# A nanobody against a Haloarcula RelE/ParE family toxin

An arginine on one of the target's helices stood out at this site, offering a binder both a charged tip and a long hydrocarbon stem. The target was a type II toxin-antitoxin system RelE/ParE family toxin from Haloarcula, and the binder was a 124-residue nanobody. Every structure and binding outcome described here was computed rather than measured.

Target sequence: MADVLLAESATDELASFQPDIEQRIRDKLKQAGENPDHYLERLQGRETFKLKIGREYRAEIDWDKNEPVLRVLRIGHRDGFYDS

Starting design: EVQVVESGGGLVQPGGSLRLSCAASGFPSSGDSWQVAWYRQAPGNQHERVAIILNSGRTVYRDSVKGRFTISRDNAKNTGYLQMNSLKSEDTAVYYCATRLQRGGRLNGDEDYWGQGTQVTVSS

The predicted pose of the binder on its target:
């Protein structure tokens, strides 16, 4: 079990989505906090993890397995998500 | 505790303007984690989000109101605003202010507060 914390930019991104999409993202983030090992995949070449949210959305998450915290760094549509 | 009160609705002719206010009281901090959105509901329709102003100040509008409506906020007064110009009959609805507080960035720590609504009627 890990707490889920949103960086300021992720909070804005989350609220920018349509309400039904926002709720799906919130539900998936909660799931990931309940079972991080199941849902999080390490990003190639980064110290961070990705969370797949349906077919269309992704979150980048800073997770130190020694702390019970998932830090959501950004949320976005899969197209172009990794270009920055 | 946070309380939200809308005002500024009324009857206006097509092409007219109204400015809605969303006064929030009981806010625990500045606007760093404060978002304001306006929703509306016409009879027979579901609620739809008209505009939102995010914590960063970025705004998002429904396509049907872009260029006519402007959302803003005054953090010193804990008040959000919706300036509605060039009003059309299809803008007739009850308008609701929704505020969201994000406490410490926690996913489950945000709270949504809704006003009771203010009627906007666009009719000649």
């Amino acid at each position: 079990m890990a707490d889920v914390l949103l960086a300021e930019s992720a909070t804005d991104e989350l609220a920018s989505f349509q309400p039904d999409i926002e709720q799906r993202i919130r539900d998936k983030l909660k799931q990931a906090g309940e079972n991080p090992d199941h849902y999080l995949e390490r990003l190639q070449g980064r110290e961070t993890f990705k969370l797949k949210i349906g077919r269309e959305y992704r979150a980048e998450i800073d997770w130190d397995k020694n702390e019970p915290v998932l830090r959501v760094l950004r949320i976005g549509h899969r197209d172009g998500f990794y270009d920055s | 505790e946070v309380q939200v009160v809308e005002s500024g609705g009324g009857l206006v002719q097509p092409g007219g303007s109204l400015r809605l206010s969303c006064a929030a009281s009981g806010f625990p901090s500045s606007g760093d984690s404060w978002q304001v959105a306006w929703y509306r509901q016409a009879p027979g329709n579901q609620h739809e989000r008209v505009a939102i102003i995010l914590n960063s100040g970025r705004t998002v509008y429904r396509d049907s109101v872009k260029g006519r409506f402007t959302i803003s906020r005054d953090n010193a007064k804990n008040t959000g605003y919706l300036q509605m110009n060039s009003l059309k009959s299809e803008d007739t609805a009850v308008y609701y202010c929704a505020t969201r507080l994000q406490r410490g960035g926690r996913l489950n720590g945000d709270e949504d507060y809704w006003g009771q609504g203010t009627q906007v009627t666009v009719s000649s």

Residues were numbered sequentially along each chain, without an antibody numbering scheme. In the starting design, the binder's CDR3 loop ran alongside the target strand from Val4 to Leu6 and reached that arginine, Arg26. CDR2 and the framework residue Arg49 met the target helix carrying Asp12, Ala15 and Ser16. Each trial mutated the working design, the best variant up to that point, and was compared with it.

## The helices carrying target Ser16 and Arg26

Trial 1 put p.Arg58Lys in the binder, with predicted binding on par with the working design. In CDR2, Arg58 had hydrogen-bonded to target Ser16. The lysine found no lasting partner, while binder Val60 came to rest against Ser16, so that hydrogen bond appeared dispensable. Arg58 stayed.

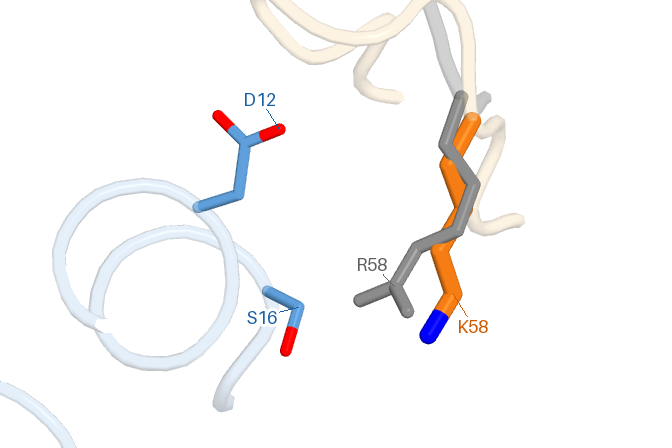
The p.Arg58Lys mutation, with the old side chain in gray, the new one in orange, and target Asp12 and Ser16 in blue. In every panel, a dashed line is a polar contact in that particular model; the description keeps to bonds found in a majority of the models.

In trial 2, the p.Asp110Ile variant was predicted to bind far tighter than the working design. Asp110 in CDR3 had formed a salt bridge with target Arg26, and isoleucine packed against that residue instead. Binder Ile52 also gained contact with target Ala15, although the backbone of binder Leu107 lost a hydrogen bond to Arg26. Covering the arginine with a nonpolar group may have been worth more than pairing its charge, since a carboxylate is costly to pull out of water. The mutation was carried forward.

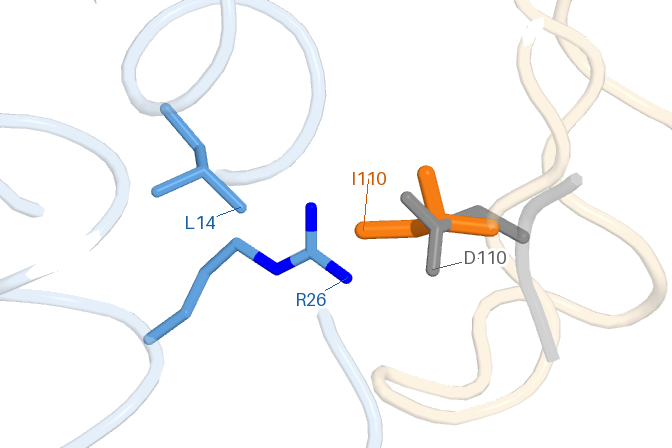
The p.Asp110Ile mutation beside target Leu14 and Arg26.

## The target strand and its neighbouring helices

As long as p.Leu107Gln was included, in trial 3, the binder was expected to fall far short of the working design. Leu107 in CDR3 had nestled among target Val4, Arg26, Leu29 and Lys30. Glutamine kept the backbone hydrogen bond to Val4, touched Val4 and Leu6, and bonded to the Arg26 backbone, but left Leu29 and Lys30. A polar amide probably suited this largely hydrocarbon pocket poorly, and leucine stayed.

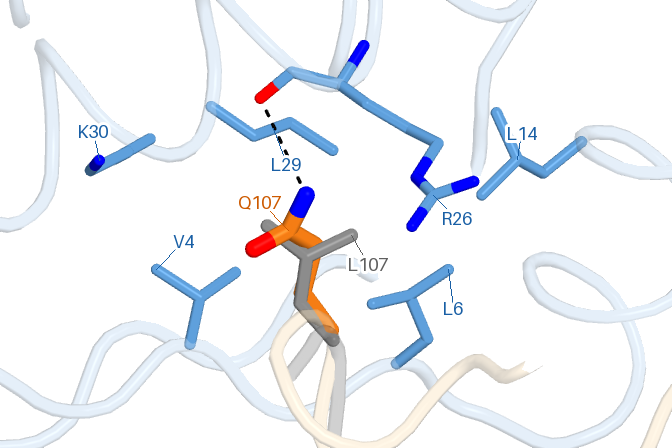
The p.Leu107Gln mutation among target Val4, Leu6, Arg26, Leu29 and Lys30.

With p.Asn55Asp and p.Arg106Thr, the trial 4 binder was modelled as gripping the target less well. In CDR2, Asp55 kept a backbone hydrogen bond to target Asp12 but placed a negative charge near target Glu8, to which asparagine had hydrogen-bonded. In CDR3, Thr106 lay against target Leu5 as arginine had. Repulsion was a plausible cause, though the trial did not separate the mutations. Neither was kept.

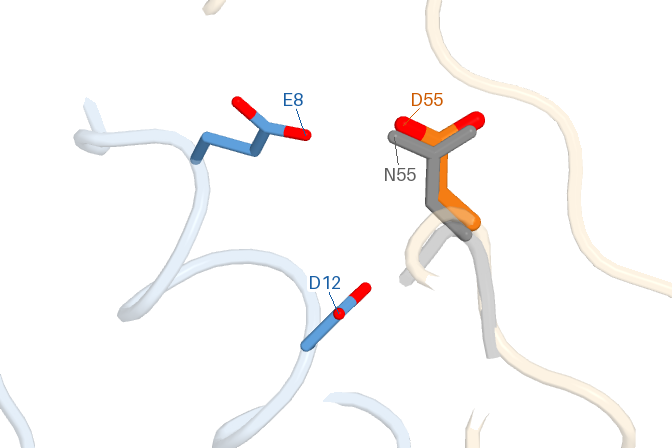
The p.Asn55Asp mutation beside target Glu8 and Asp12.

Trial 5 assessed p.Arg100Lys, and the variant was computed to bind less strongly than the working design. Both side chains at this CDR3 position formed a salt bridge with target Glu22 and sat near the like charge of Arg26. Lysine even added contact with target Ala15, so the contacts did not explain the loss. Arg100 remained.

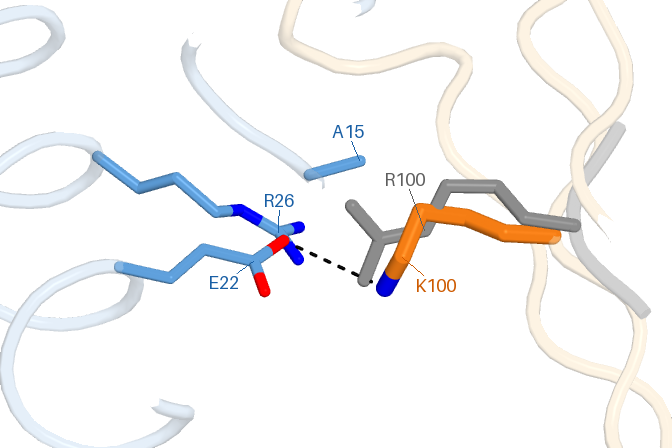
The p.Arg100Lys mutation with target Ala15, Glu22 and Arg26.

As far as predicted binding went, pairing p.Gln35Lys with p.Leu107Phe in trial 6 was highly detrimental. In CDR1, Gln35 had hydrogen-bonded to target Asp12. Lysine made a salt bridge there, bonded to Thr11 and packed along that helix. Phe107 lost both the pocket and the backbone bond to target Val4, lying instead on target Leu5, Leu6, Ala7, Arg71 and Leu73. The ring may have been too bulky for the pocket, but its effect was not isolated. Both mutations were dropped.

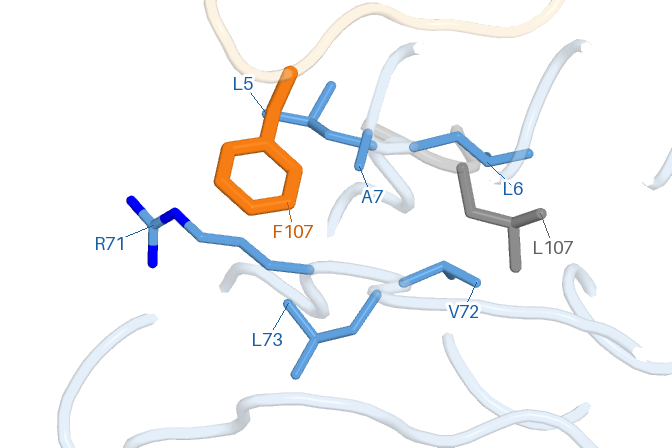
The p.Leu107Phe mutation, with the old binder laid onto the new pose, near target Leu5, Leu6, Ala7, Arg71 and Leu73.

Trial 7 put p.Arg100Tyr and p.Gly105Leu in CDR3, giving a far poorer predicted binder than the working design. Arg100 had paired with target Glu22, and Gly105 had shared a backbone hydrogen bond with target Leu6. The variant could not be placed reliably on the target, which left no new contacts to interpret. The pair was set aside.

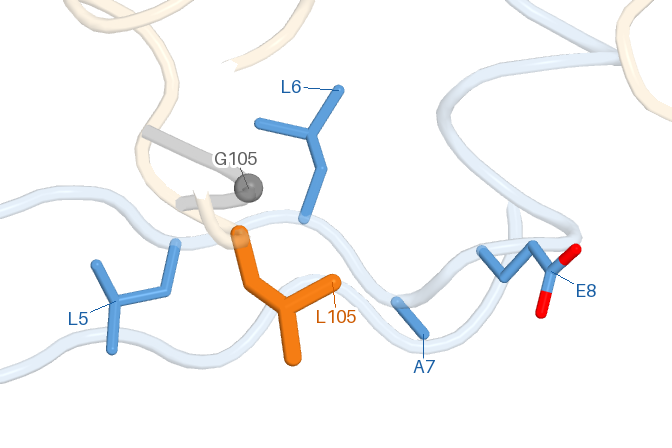
The p.Gly105Leu mutation beside target Leu5, Leu6, Ala7 and Glu8.

## The helix face from target Glu8 to Ser16

Set against the working design, the p.Gln102Val variant of trial 8 was predicted to bind tighter. Gln102 in CDR3 had both hydrogen-bonded to and rested on target Thr11, whereas valine only grazed it. The contacts did not account for the gain, although a small branched residue might have steadied the loop. Val102 was carried forward.

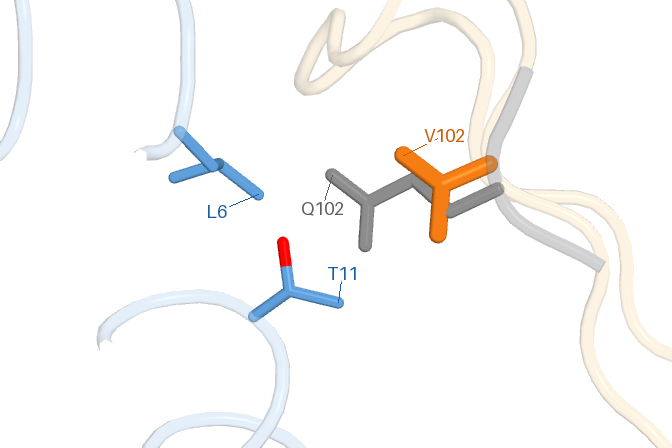
The p.Gln102Val mutation near target Leu6 and Thr11.

With p.Val60Ile and p.Gly105Leu both included, the trial 9 binder was expected to outbind the working design. In CDR2, the longer Ile60 settled against target Ser16, which valine had only brushed. Leu105 preserved the backbone bond to target Leu6 and added packing against Glu8. In CDR1, Ser33 gained a hydrogen bond and packing with target Thr11, and Gln35 reached target Ala15. Fuller coverage of this helix probably helped, though neither mutation could be credited alone. Both joined the working design.

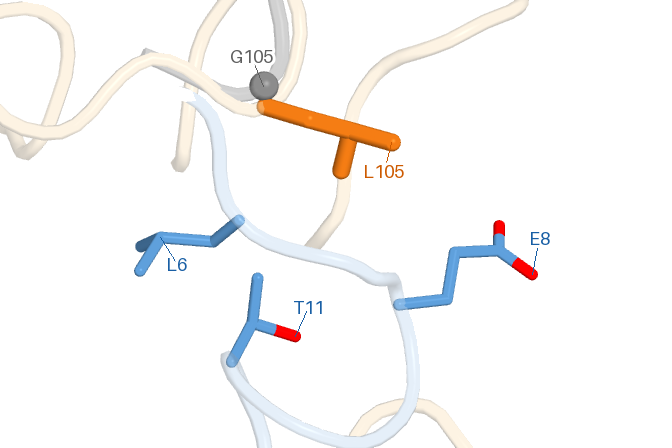
The p.Gly105Leu mutation with target Leu6, Glu8 and Thr11.

## CDR3 between target Arg26 and the strand

With p.Ile110Asp, the trial 10 binder was modelled as gripping the target far worse. The salt bridge to target Arg26 returned in place of packing. Binder Gln35 and Ile52 lost touch with target Ala15, and binder Arg49 lost its bond to the target Ser16 backbone. This echoed trial 2 in a different background, again suggesting that nonpolar contact suited the position. Ile110 stayed.

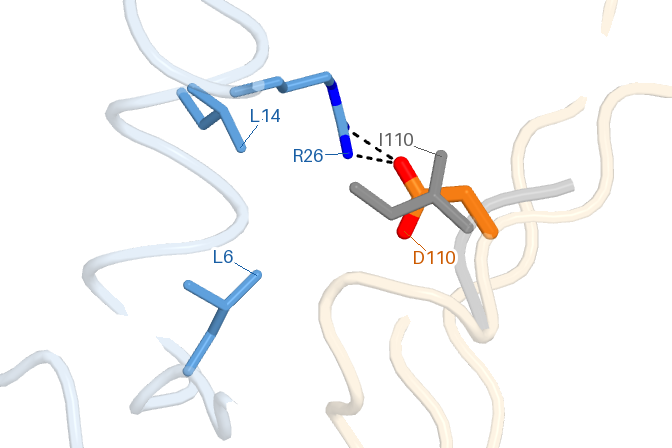
The p.Ile110Asp mutation near target Leu6, Leu14 and Arg26.

Trial 11 assessed p.Arg106Pro, and the variant was computed to bind much less strongly than the working design. Proline still lay on target Leu5, and binder Leu54 and Leu107 gained contacts with target Ser16 and Leu6, respectively. However, binder Ser33 and Gln35 lost their hold on target Thr11. Position 106 sat between two residues whose backbones paired with the target strand, so proline's constrained backbone may have shifted how the binder sat. It was not kept.

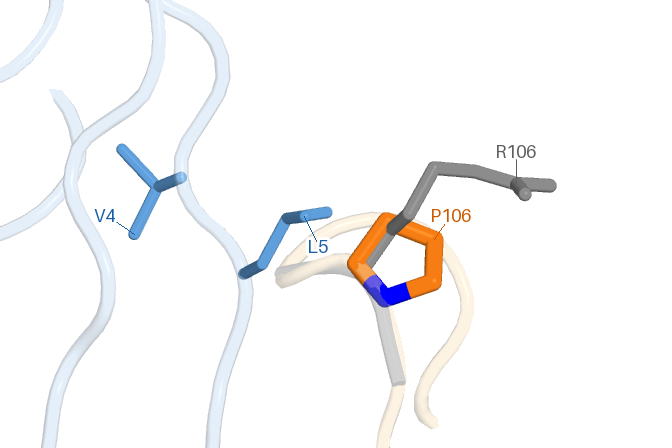
The p.Arg106Pro mutation beside target Val4 and Leu5.

For predicted binding, p.Leu107Val in trial 12 was detrimental. Valine retained the backbone bond to target Val4 and the packing against Val4, Leu29 and Lys30, but touched Leu6 in place of Arg26. Being nonpolar was apparently not enough, and the shorter side chain probably filled the pocket less well. Leu107 remained.

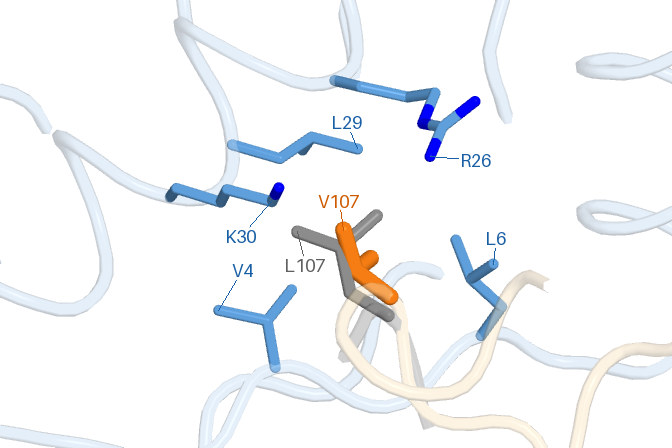
The p.Leu107Val mutation among target Val4, Leu6, Arg26, Leu29 and Lys30.

## CDR1 at target Thr11

Trial 13 put p.Ser33Gly in CDR1, giving a poorer predicted binder than the working design. Serine had hydrogen-bonded to and leaned on target Thr11, while glycine made no persistent contact. Binder Arg49 also lost its bond to the target Ser16 backbone, and binder Ile52 left target Ala15. Either the missing hydroxyl or glycine's flexibility could have loosened this side of the interface. Ser33 stayed.

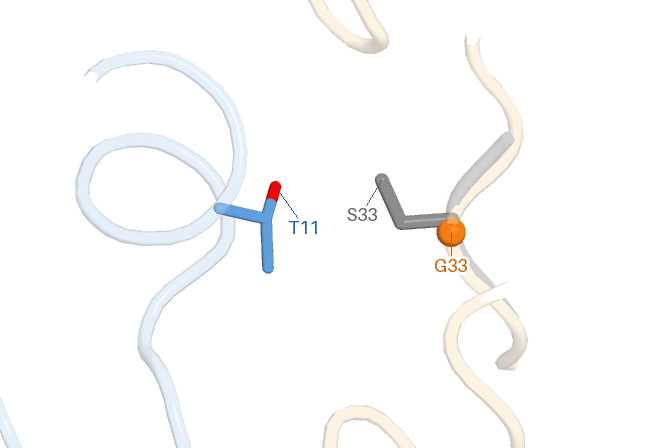
The p.Ser33Gly mutation beside target Thr11.

## Along the CDR3 loop

In trial 14, the variant carrying p.Arg106Ile and p.Ile110Glu was predicted to bind far more weakly than the working design. Position 106 moved from target Leu5 to Asp3, and Glu110 gave up the packing on target Arg26 without forming a stable salt bridge. Binder Arg49 reached target Pro19, and binder Val102 and Arg103 engaged target Glu8, but CDR1 lost contacts with target Thr11 and Ala15. The result fitted the poor showing of aspartate at 110, although Ile106 may have contributed. Neither was kept.

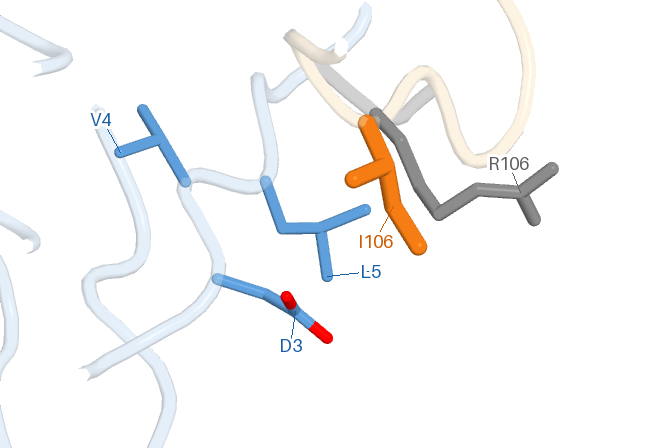
The p.Arg106Ile mutation beside target Asp3, Val4 and Leu5.

As long as it carried p.Leu105Gly and p.Leu107Ile, the trial 15 binder was expected to underperform the working design. Both backbone bonds to the target strand survived, but Gly105 no longer covered target Glu8, and Ile107 touched target Leu6 in place of Leu29. Binder Tyr39 gained contact with target Pro19, while the CDR1 contacts acquired in trial 9 disappeared. The missing side chain, the altered branching or both may have mattered, and both leucines stayed.

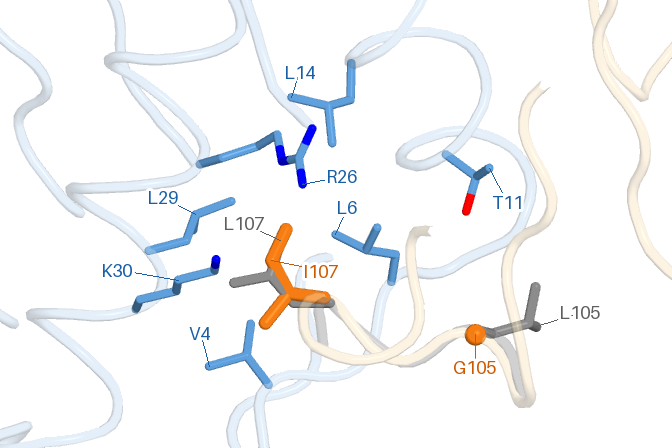
The p.Leu107Ile and p.Leu105Gly mutations with target Val4, Leu6, Thr11, Arg26, Leu29 and Lys30.

With p.Arg106Lys, the trial 16 binder was modelled as gripping the target about the same. Lysine rested on target Leu5 just as arginine had, suggesting that either long, flexible, positive side chain could serve. The working design kept Arg106.

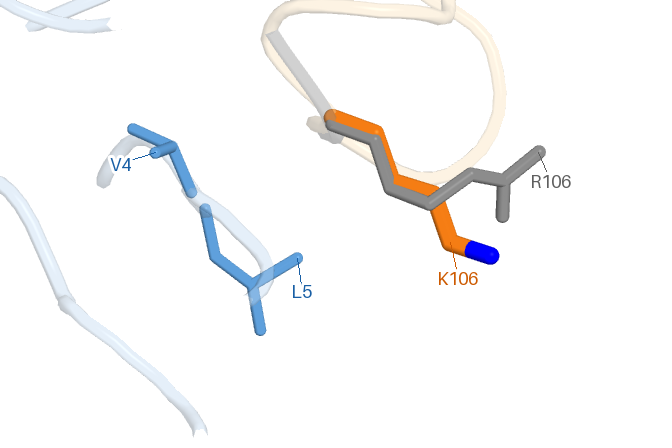
The p.Arg106Lys mutation beside target Val4 and Leu5.

## The helices carrying target Glu8 and Glu22

Trial 17 assessed p.Val102Ile with p.Asp112Gly, and the variant was computed to bind less strongly than the working design. Val102 by then packed against target Thr11, and isoleucine did likewise. Further along CDR3, Gly112 gave up the salt bridge that aspartate had made with target Arg26. That loss was the more visible explanation, but neither mutation was tried alone. Both were dropped.

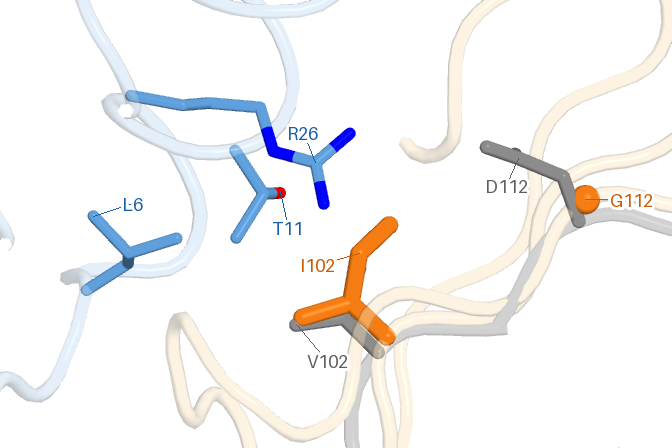
The p.Val102Ile and p.Asp112Gly mutations with target Leu6, Thr11 and Arg26.

As far as predicted binding went, p.Arg100Tyr in trial 18 was neutral. Tyrosine replaced the salt bridge to target Glu22 with a hydrogen bond, packed against Glu22 and Ala15, and removed a positive charge near Arg26. Losses elsewhere may have offset this: binder Gln35 and Arg49 each lost a bond to the target backbone, and binder Ile60 left target Ser16. Arg100 stayed. Tyr100 and Leu105 coexisted here, so the outcome of trial 7 seemed to depend on its background, which lacked Val102 and Ile60.

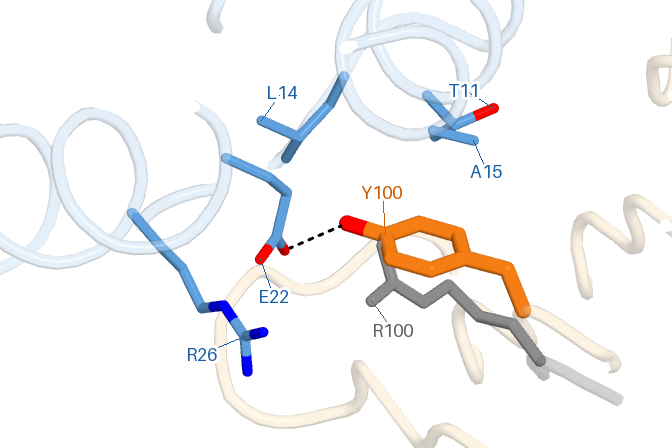
The p.Arg100Tyr mutation among target Thr11, Leu14, Ala15, Glu22 and Arg26.

Trial 19 introduced p.Ser56Arg and p.Leu105Met, giving a poorer predicted binder than the working design. In CDR2, Arg56 kept the backbone bond to target Asp12 but lost serine's side-chain bond to it, and lay on target Glu8. Met105 reproduced leucine's contacts with target Leu6 and Glu8, while binder Gln35 left target Ala15. The lost hydroxyl may have mattered, though methionine could not be excluded as a cause. Neither was kept.

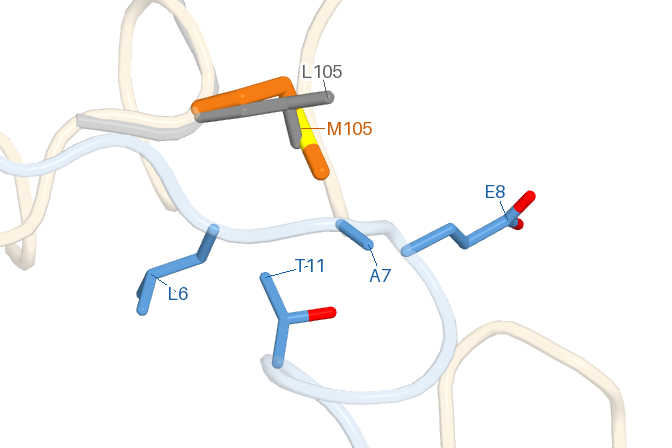
The p.Leu105Met mutation near target Leu6, Ala7, Glu8 and Thr11.

## The whole interface

The best design overall came from trial 9 and carried p.Val60Ile, p.Gln102Val, p.Gly105Leu and p.Asp110Ile. It was predicted to bind far better than the starting design, and its interface was modelled with confidence.

Final design: EVQVVESGGGLVQPGGSLRLSCAASGFPSSGDSWQVAWYRQAPGNQHERVAIILNSGRTIYRDSVKGRFTISRDNAKNTGYLQMNSLKSEDTAVYYCATRLVRGLRLNGIEDYWGQGTQVTVSS

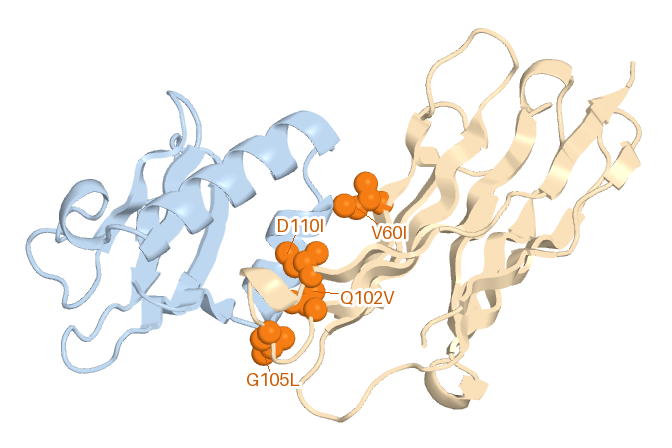
The final complex, with the target in pale blue, the binder in pale orange, and side chains that differ from the start as orange spheres.

The predictions favored a CDR3 whose backbone paired with target Leu6 and Val4 through positions 105 and 107, with leucine at 107 filling the pocket between strand and helix. Target Arg26 was best met by nonpolar isoleucine at binder position 110, with Asp112 supplying a salt bridge. Valine was preferred to glutamine at 102. Position 106 accepted arginine or lysine, and position 100 accepted arginine or, in the final background, tyrosine.

Along the helix from target Glu8 to Ser16, the favored design combined small hydrogen-bonding side chains, binder Ser33 and Ser56, with nonpolar packing from Ile60 and Leu105, which helped as a pair. The predictions argued against aspartate at binder position 110, glutamine or valine at 107, proline at 106, lysine at 100 and glycine at 33. On the weaker evidence of paired mutations, they also discouraged an aromatic ring at 107, an acid at 55 beside target Glu8, and removal of the acid at 112.